Fitting a nanobody to cobalt-precorrin-6A reductase

How does a protein grip a surface that is part grease, part charge and part bare backbone? This site on cobalt-precorrin-6A reductase from Rhodobacterales mixes all three, with helices bearing hydrophobic and charged side chains beside loops rich in glycine. Burying the greasy parts is favourable, but any polar group stripped of water needs a new partner.

The target sequence is: MKLLLLAGTAEARALAERLAGNARFDPVASLAGATDRPAAYAVALRVGGFGGDAGFEKYCRDKRIEAIVDATHPFARVMPRRAQAVAARLGLRHLRLLRPGWVAGPGDDWRWVEDARSVTAAVPPGARVFLATGRQSLDGFAELARGRHLIVRVIDPPQAPFPFAQGGWLIGRPPFSIDDEIRTLRDHRIGVLVVKDSGGPTAAKLEAARALGLPVVMIRRPPPPPGARVENVEAALEWLERLP

The starting nanobody is: EVQLVESGGGVVQPGGSLRLSCAASGFTFDNYRMSWVRQAPGKGPEWVSSIGGLGINTLYADSVKGRFTISRDNSKNTLYLQMNSLRPEDTALYYCARDKLTRDLRTGKPTFDHSSQGTLVTVSS

Folding the sequences together gives this model.
């Protein structure tokens, strides 16, 4: 079975490792814009965009794709809808592998907002804000930056200067220890953490915010596309095994 | 070695006050969220209050809001619980606990990795 694995998450990598050597599947993993040297995948890997909706459909036809497993990031917007729509048009099997969101515990001060544009209303003017949301989402934060000090963490050194009047870039590559995150939040005198509900079993930045007693503005995920959805790699494997 | 030693329990009449203390050692105290937990006779543990490492953000169970005040002195590595307007239903073994830094964020369940032995608070006439 020719399988397209839309990747970019730890779940995608783990699923690829489980599919490696399974003769029933002929998987290709796809990464849209990984770092210059992405870690090797256990299955065949392609890197780069598809050329929009039409290019994605053409790729699926030309490669005779029979099933799509979309394991892209929970905050991806375009590819999940595109993959579902193209799969429906071409009669392909389609699954969204989407890890669960985070659940607040007693004593967490989490303030849920619908999108990046909604963050400003939840953050006091003059606040020092830590953004661990990645550079791609900064367009939604221009209003927040007015009258606030933004520390924005990115993995790679940006080529452009910091785009807002107050604050700056913080360069760092995961994983971060809880102690590192506590130190970062203290050293920059952070009063509010802004994060996307990316999910997973751990998040050192959320544990650091809880430990210090800092409020967290939690951005909700975009709605997933319609259709089959599973929350973990084992459930994705079970779904794949049920295919004819 | 992490140690938490509480004190300040005793017998008090309804409407009275007590102040509990918890001395911490063996870890970087101000990096941890700290909690008070109580266990009434024949019941399971009940979370009472928590305070973040900076000492600013506090949270209370509904049953104690307005009557109990949590605080900490990071220069003395000490956690406090001021209990006012005490009621018979506040009778319990009270202990302090250190929140675990790592937890399963999929469940949201709080966890503690160290706790004190507890001090008995009895509210009776």
């Amino acid at each position: 079975m020719k399988l397209l694995l839309l990747a970019g998450t730890a779940e995608a990598r783990a699923l690829a490792e489980r599919l490696a050597g399974n003769a029933r599947f002929d998987p290709v993993a796809s990464l849209a814009g990984a770092t210059d040297r992405p870690a090797a995948y256990a299955v065949a890997l392609r890197v780069g965009g598809f050329g929009g909706d039409a290019g994605f459909e053409k790729y699926c036809r030309d490669k005779r794709i029979e099933a799509i497993v979309d394991a892209t990031h929970p905050f991806a917007r375009v590819m999940p809808r595109r993959a579902q729509a193209v799969a429906a048009r071409l009669g392909l099997r389609h699954l969204r592998l989407l890890r669960p969101g985070w659940v607040a515990g007693p004593g967490d001060d989490w303030r849920w907002v619908e999108d990046a544009r909604s963050v400003t209303a939840a953050v006091p003017p003059g606040a020092r804000v830590f953004l661990a949301t990645g550079r791609q989402s900064l367009d939604g934060f221009a209003e927040l930056a007015r009258g606030r000090h933004l520390i924005v963490r990115v993995i790679d050194p940006p080529q452009a200067p910091f785009p807002f009047a107050q604050g700056g870039w913080l360069i760092g590559r995961p994983p971060f220890s809880i102690d590192d995150e506590i130190r970062t939040l203290r050293d920059h005198r952070i009063g509010v953490l802004v994060v996307k509900d990316s999910g997973g079993p751990t998040a050192a930045k959320l544990e650091a915010a809880r430990a210090l007693g800092l409020p967290v503005v939690m951005i909700r995920r975009p709605p997933p596309p319609p259709g089959a959805r599973v929350e973990n790699v084992e459930a994705a494997l079970e779904w794949l095994e049920r295919l004819p | 070695e992490v140690q938490l030693v509480e004190s300040g329990g005793g017998v008090v009449q309804p409407g009275g006050s007590l102040r509990l203390s918890c001395a911490a050692s063996g870890f970087t105290f101000d990096n941890y969220r700290m909690s008070w937990v109580r266990q009434a006779p024949g019941k399971g543990p009940e979370w009472v209050s928590s305070i973040g490492g900076l000492g600013i953000n506090t949270l209370y169970a509904d049953s104690v809001k307005g009557r109990f005040t949590i605080s900490r002195d990071n220069s003395k590595n000490t956690l406090y619980l001021q209990m006012n307007s005490l009621r018979p239903e506040d009778t319990a073994l009270y202990y302090c606990a250190r929140d675990k830094l790592t937890r399963d964020l999929r469940t949201g369940k709080p966890t503690f990795d160290h706790s004190s032995q507890g001090t008995l608070v009895t509210v009776s006439s």

All structures and outcomes here come from comparing computed models, and none is measured. Numbering is sequential along each chain, not by an antibody scheme. Edited residues belong to the binder, and the partners they touch belong to the target.

Problem. We change Tyr32 to Arg, Gly53 to Asp and Leu105 to Trp. Tyr32 grazes Ala211, with which Gly53 shares a backbone hydrogen bond. Leu105 rests against Trp102, Thr202, Ala203 and Leu206, and bonds backbone to backbone with Val103 and Pro201. Compared with the start, has predicted binding improved?

Solution. No, it has declined, and the start remains the running best. No reliable pose emerges. Larger side chains may crowd those backbone bonds, but we cannot single out one edit.

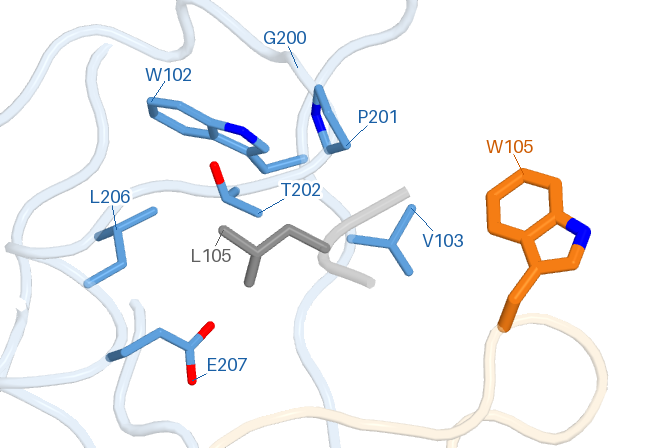
Leu105 to Trp near target Trp102, Val103 and Leu206, with the old side chain gray, the new one orange and target residues blue. In every panel, a dashed line is a polar contact in that particular model; only those that persist from model to model count as bonds in the text.

Problem. Pro110 lies against the target's Pro106. Does Pro110 to Phe favour binding or disfavour it?

Solution. Favours it, by prediction, and this design becomes the running best. Phe110 keeps Pro106 and also reaches Arg210, while binder Leu59 gains contact with Pro106. The broad ring probably covers more of the target's proline and arginine.

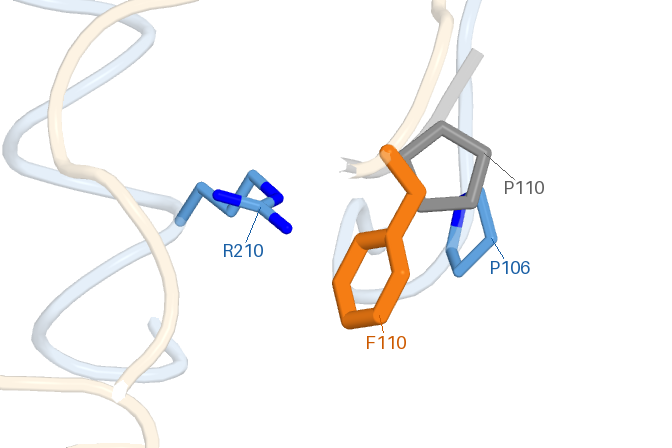
Pro110 to Phe beside target Pro106 and Arg210.

Problem. Take Asn57 to Tyr, Thr102 to Trp and Arg106 to Met. The old residues touch Gly213, Ile178 and Gly200 respectively. Do these edits help or hurt?

Solution. They hurt predicted binding badly, and the nanobody cannot be placed with confidence. The new rings may be too bulky, though their effects are not separated from that of the methionine.

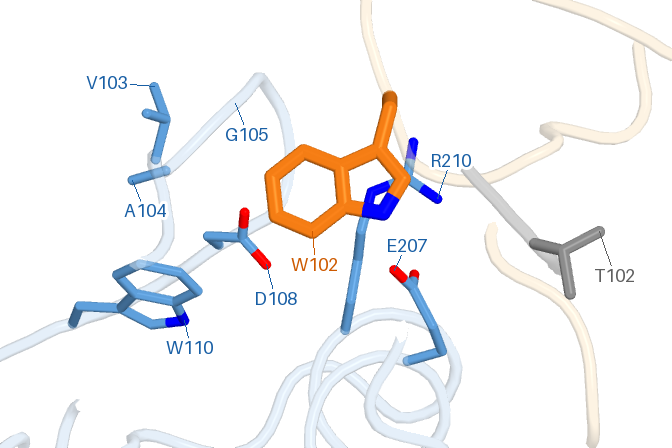
Thr102 to Trp near target Trp110, Glu207 and Arg210.

Problem. Asp104 only brushes the target's Pro201. Compared with the running best, does the Asp104 to Tyr version have improved binding?

Solution. No, predicted binding declines steeply, leaving no dependable pose. So faint a contact does not explain the loss; perhaps aspartate helps shape the binder's own loop.

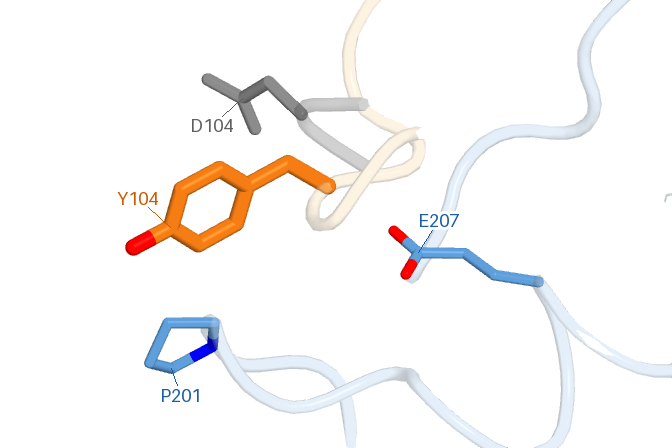
Asp104 to Tyr with target Pro201 and Glu207.

Problem. Consider Arg33 to Tyr with Lys100 to Ser. Arg33 lies against Gly107, Ala211 and the like-charged Arg210, and shares a backbone bond with Ala211. The backbone of Lys100 bonds to Arg210. Does the pair favour binding or disfavour it?

Solution. Strongly disfavours it in the model, which finds no convincing complex. Arginine's flexible reach may matter more than the nearby repulsion, but the serine could also be responsible.

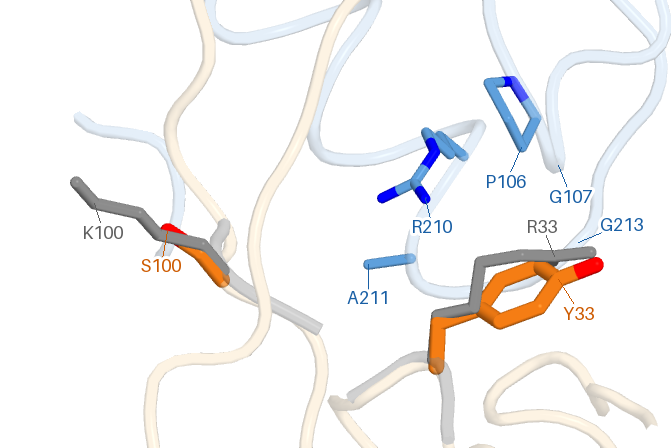
Arg33 to Tyr and Lys100 to Ser near target Gly107, Arg210 and Ala211.

Problem. Thr107 grazes the target's Val103, and binder Gly108 skims the stretch from Val103 to Pro106. Does Thr107 to Asn with Gly108 to Trp help or hurt?

Solution. Neither, as far as the prediction shows, so the running best stands. Asn107 finds no lasting partner, while Trp108 settles against Gly105, Pro106 and Arg210. Binder Arg33 and Asn57 gain hydrogen bonds to the target backbone, but binder Asp99 and Arg103 lose salt bridges to Arg210 and Asp108 respectively. Gains and losses plausibly cancel.

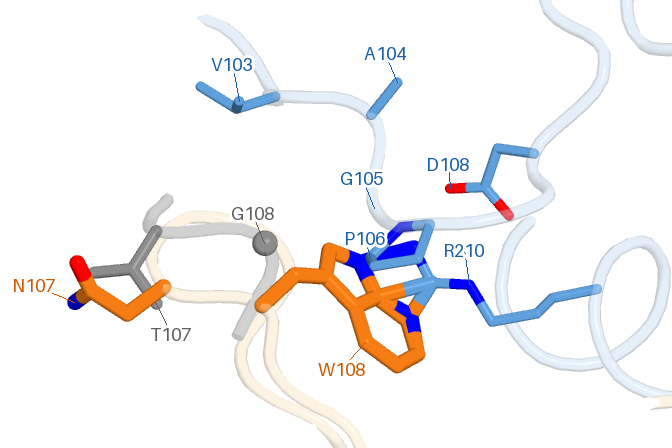
Gly108 to Trp and Thr107 to Asn near target Val103, Pro106 and Arg210.

Problem. Now change Thr107 to Arg alone, at that light contact with Val103. Has binding improved over the running best?

Solution. No, computed binding is far weaker, with no trustworthy pose. The threonine's slight contact offers no explanation.

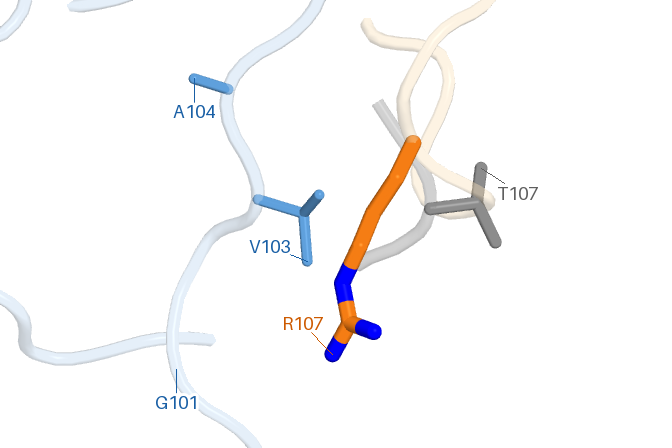
Thr107 to Arg with target Gly101, Val103 and Ala104.

Problem. Thr111 has no regular partner on the target. Does Thr111 to Leu favour binding or disfavour it?

Solution. Disfavours it heavily, the model says, and the placement becomes uncertain. Contacts cannot account for this, so an indirect effect on the binder's shape is possible.

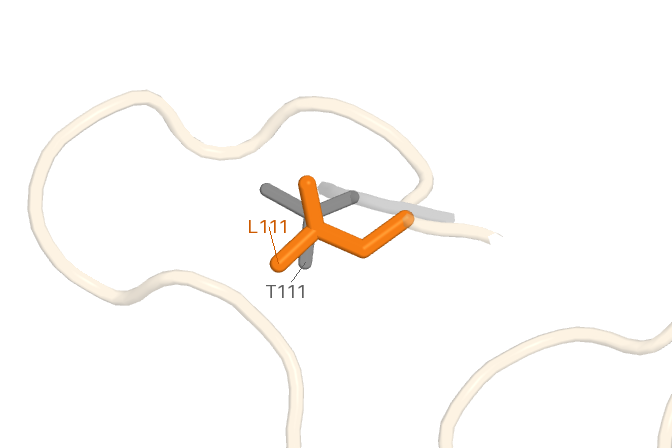
Thr111 to Leu, with no target residue near enough to draw.

Problem. Combine Thr107 to Ser, Phe110 to Pro and Thr111 to Leu. Thr107 brushes Val103, Phe110 covers Pro106 and Arg210, and Thr111 makes no consistent contact. Does this help or hurt?

Solution. It hurts predicted binding greatly, and no clear pose survives. The design undoes a helpful edit and repeats one that hurts alone, so it tells us little about serine.

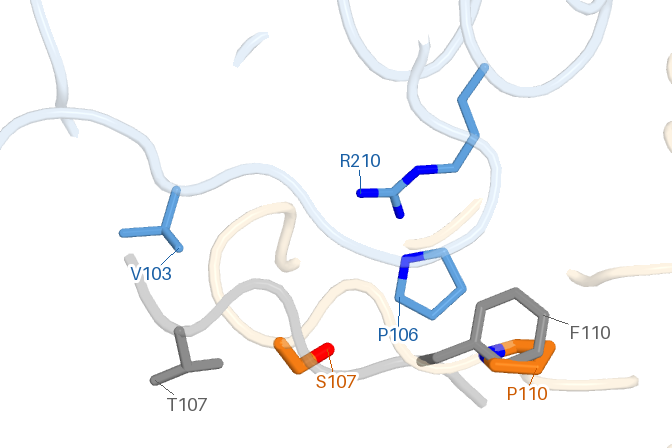
Phe110 to Pro and Thr107 to Ser with target Val103, Pro106 and Arg210.

Problem. Try Ile56 to Leu and Lys100 to Pro. Ile56 has no lasting contact, and Lys100 bonds through its backbone to Arg210. Compared with the running best, has binding improved?

Solution. Yes, predicted binding has improved greatly, and both edits are carried forward. Leu56 still lacks a steady partner, and Pro100 keeps the backbone bond. Binder Arg103 gains a backbone bond to Glu207, although binder Leu59 loses Pro106 and Leu105 loses Leu206. Proline may stiffen the loop in a useful shape, but neither edit is tested alone.

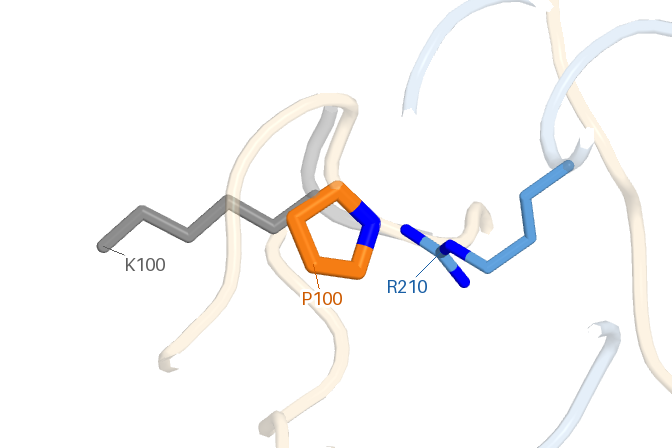
Lys100 to Pro beside target Arg210.

Problem. Next come Arg33 to Trp and Leu54 to Val. Arg33 touches Gly107, Arg210 and Ala211, and Leu54 touches Leu212 and Leu214. Their backbones pair with Ala211 and Leu212 respectively. Do the edits favour binding or disfavour it?

Solution. They disfavour it sharply in the prediction, which gives no credible complex. Either a bulky ring or valine's branching close to the main chain might disturb the backbone pairing.

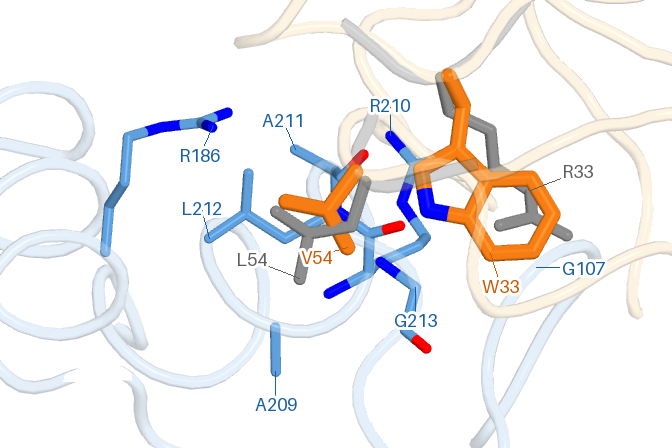
Arg33 to Trp and Leu54 to Val near target Arg210, Ala211 and Leu212.

Problem. Arg33 has those same partners, while binder Gly52 skims Ala211, Leu212 and Gly213. Does Arg33 to Gly with Gly52 to Asn help or hurt?

Solution. Hurts, with far poorer modelled binding and no settled pose. Glycine removes the arginine's packing surface, and asparagine may crowd a close approach; either could be the cause.

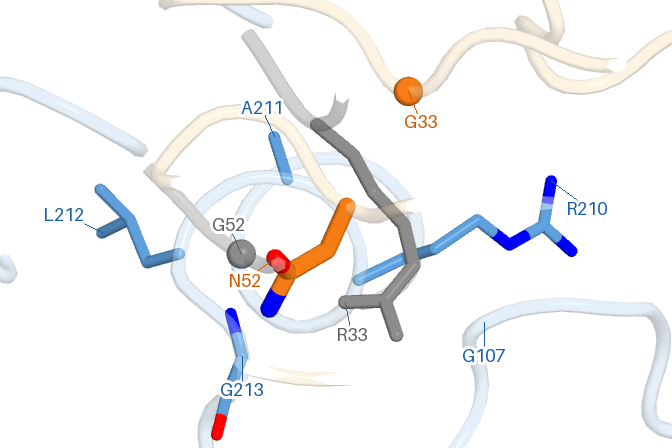
Arg33 to Gly and Gly52 to Asn near target Arg210, Ala211 and Gly213.

Problem. Arg103 forms salt bridges with Asp108 and Glu207, bonds through its backbone to Glu207, and lies against Glu207 and the like-charged Arg210. Does the Arg103 to Gly version improve on the running best?

Solution. No, expected binding falls a long way, and the pose is unresolved. In this setting, apparently, nothing makes up for the lost salt bridges and packing.

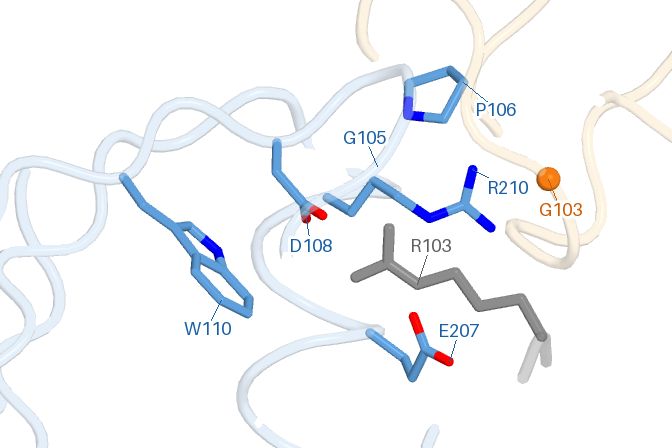
Arg103 to Gly near target Asp108, Glu207 and Arg210.

Problem. Take Asn57 to Lys, Pro100 to Arg and Leu105 to Gly. Asn57 touches Gly213, and Pro100 bonds through its backbone to Arg210. Leu105 meets Trp102, Ala203 and Glu207 and shares a backbone bond with Val103. Does the set favour binding or disfavour it?

Solution. Disfavours it by a wide predicted margin. Lys57 touches Asp109 and Gly213, Arg100 has no stable partner, and Gly105 offers only a backbone bond to Arg210. Binder Asp30 loses its bond to Arg186, and Arg33 loses some packing. Giving up both leucine's hydrophobic surface and proline's rigidity may loosen the fit.

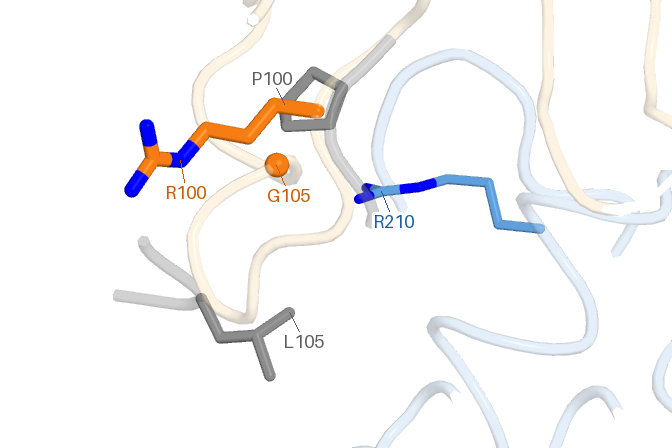
Leu105 to Gly and Pro100 to Arg with target Arg210.

Problem. Combine Thr58 to Pro, Arg103 to Gly and Thr107 to Arg. Thr58 has no regular partner, Arg103 bridges to Asp108 and Glu207, and Thr107 grazes Val103 and Ala104. Does this help or hurt?

Solution. Helps, by prediction, and this becomes the running best. Pro58 makes no steady contact, Gly103 keeps the backbone bond to Glu207, and Arg107 sits near the like-charged Arg210. Binder Arg33 and Asn57 gain bonds to the backbones of Pro106 and Gly107, and binder Leu56 reaches Gly213, while Asp99 loses its salt bridge. Gly103 and Arg107 each hurt alone, so the combination probably lets the interface settle differently, though no single edit can take the credit.

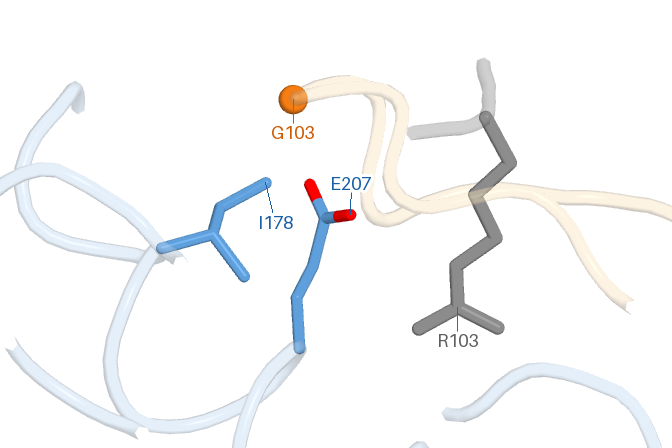
Arg103 to Gly with target Ile178 and Glu207.

This design is the overall best, with a confident modelled interface and far better predicted binding than the start. It carries Ile56 to Leu, Thr58 to Pro, Lys100 to Pro, Arg103 to Gly, Thr107 to Arg and Pro110 to Phe.

Its sequence is: EVQLVESGGGVVQPGGSLRLSCAASGFTFDNYRMSWVRQAPGKGPEWVSSIGGLGLNPLYADSVKGRFTISRDNSKNTLYLQMNSLRPEDTALYYCARDPLTGDLRRGKFTFDHSSQGTLVTVSS

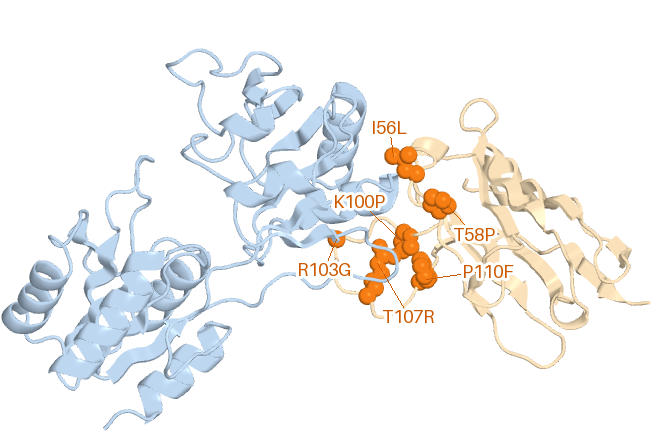
The final complex, with the target pale blue, the binder pale orange and side chains that differ from the start as orange spheres.

What does this target want? The predictions favour backbone hydrogen bonds flanked by hydrophobic packing. Binder Arg33, Gly53 and Leu54 pair with target Ala211 and Leu212, and the backbone of binder positions 102 to 104 holds Glu207. Leucine suits binder position 101, against Ile178 and Ile182, and position 105, against Trp102, Trp110 and Leu206. Binder Asp30 and Asn31 supply polar partners for Arg186.

The predictions also favour phenylalanine at binder position 110, over target Pro106, and prolines at 58 and 100 alongside their companion edits. They argue against tyrosine at 104 and leucine at 111 and, on the weaker evidence of combined edits, against replacing Arg33 or Leu105 or enlarging Gly52 and Gly53. Binder Gly103 and Arg107 are favoured only together with Pro58, so judge an edit in the company it keeps.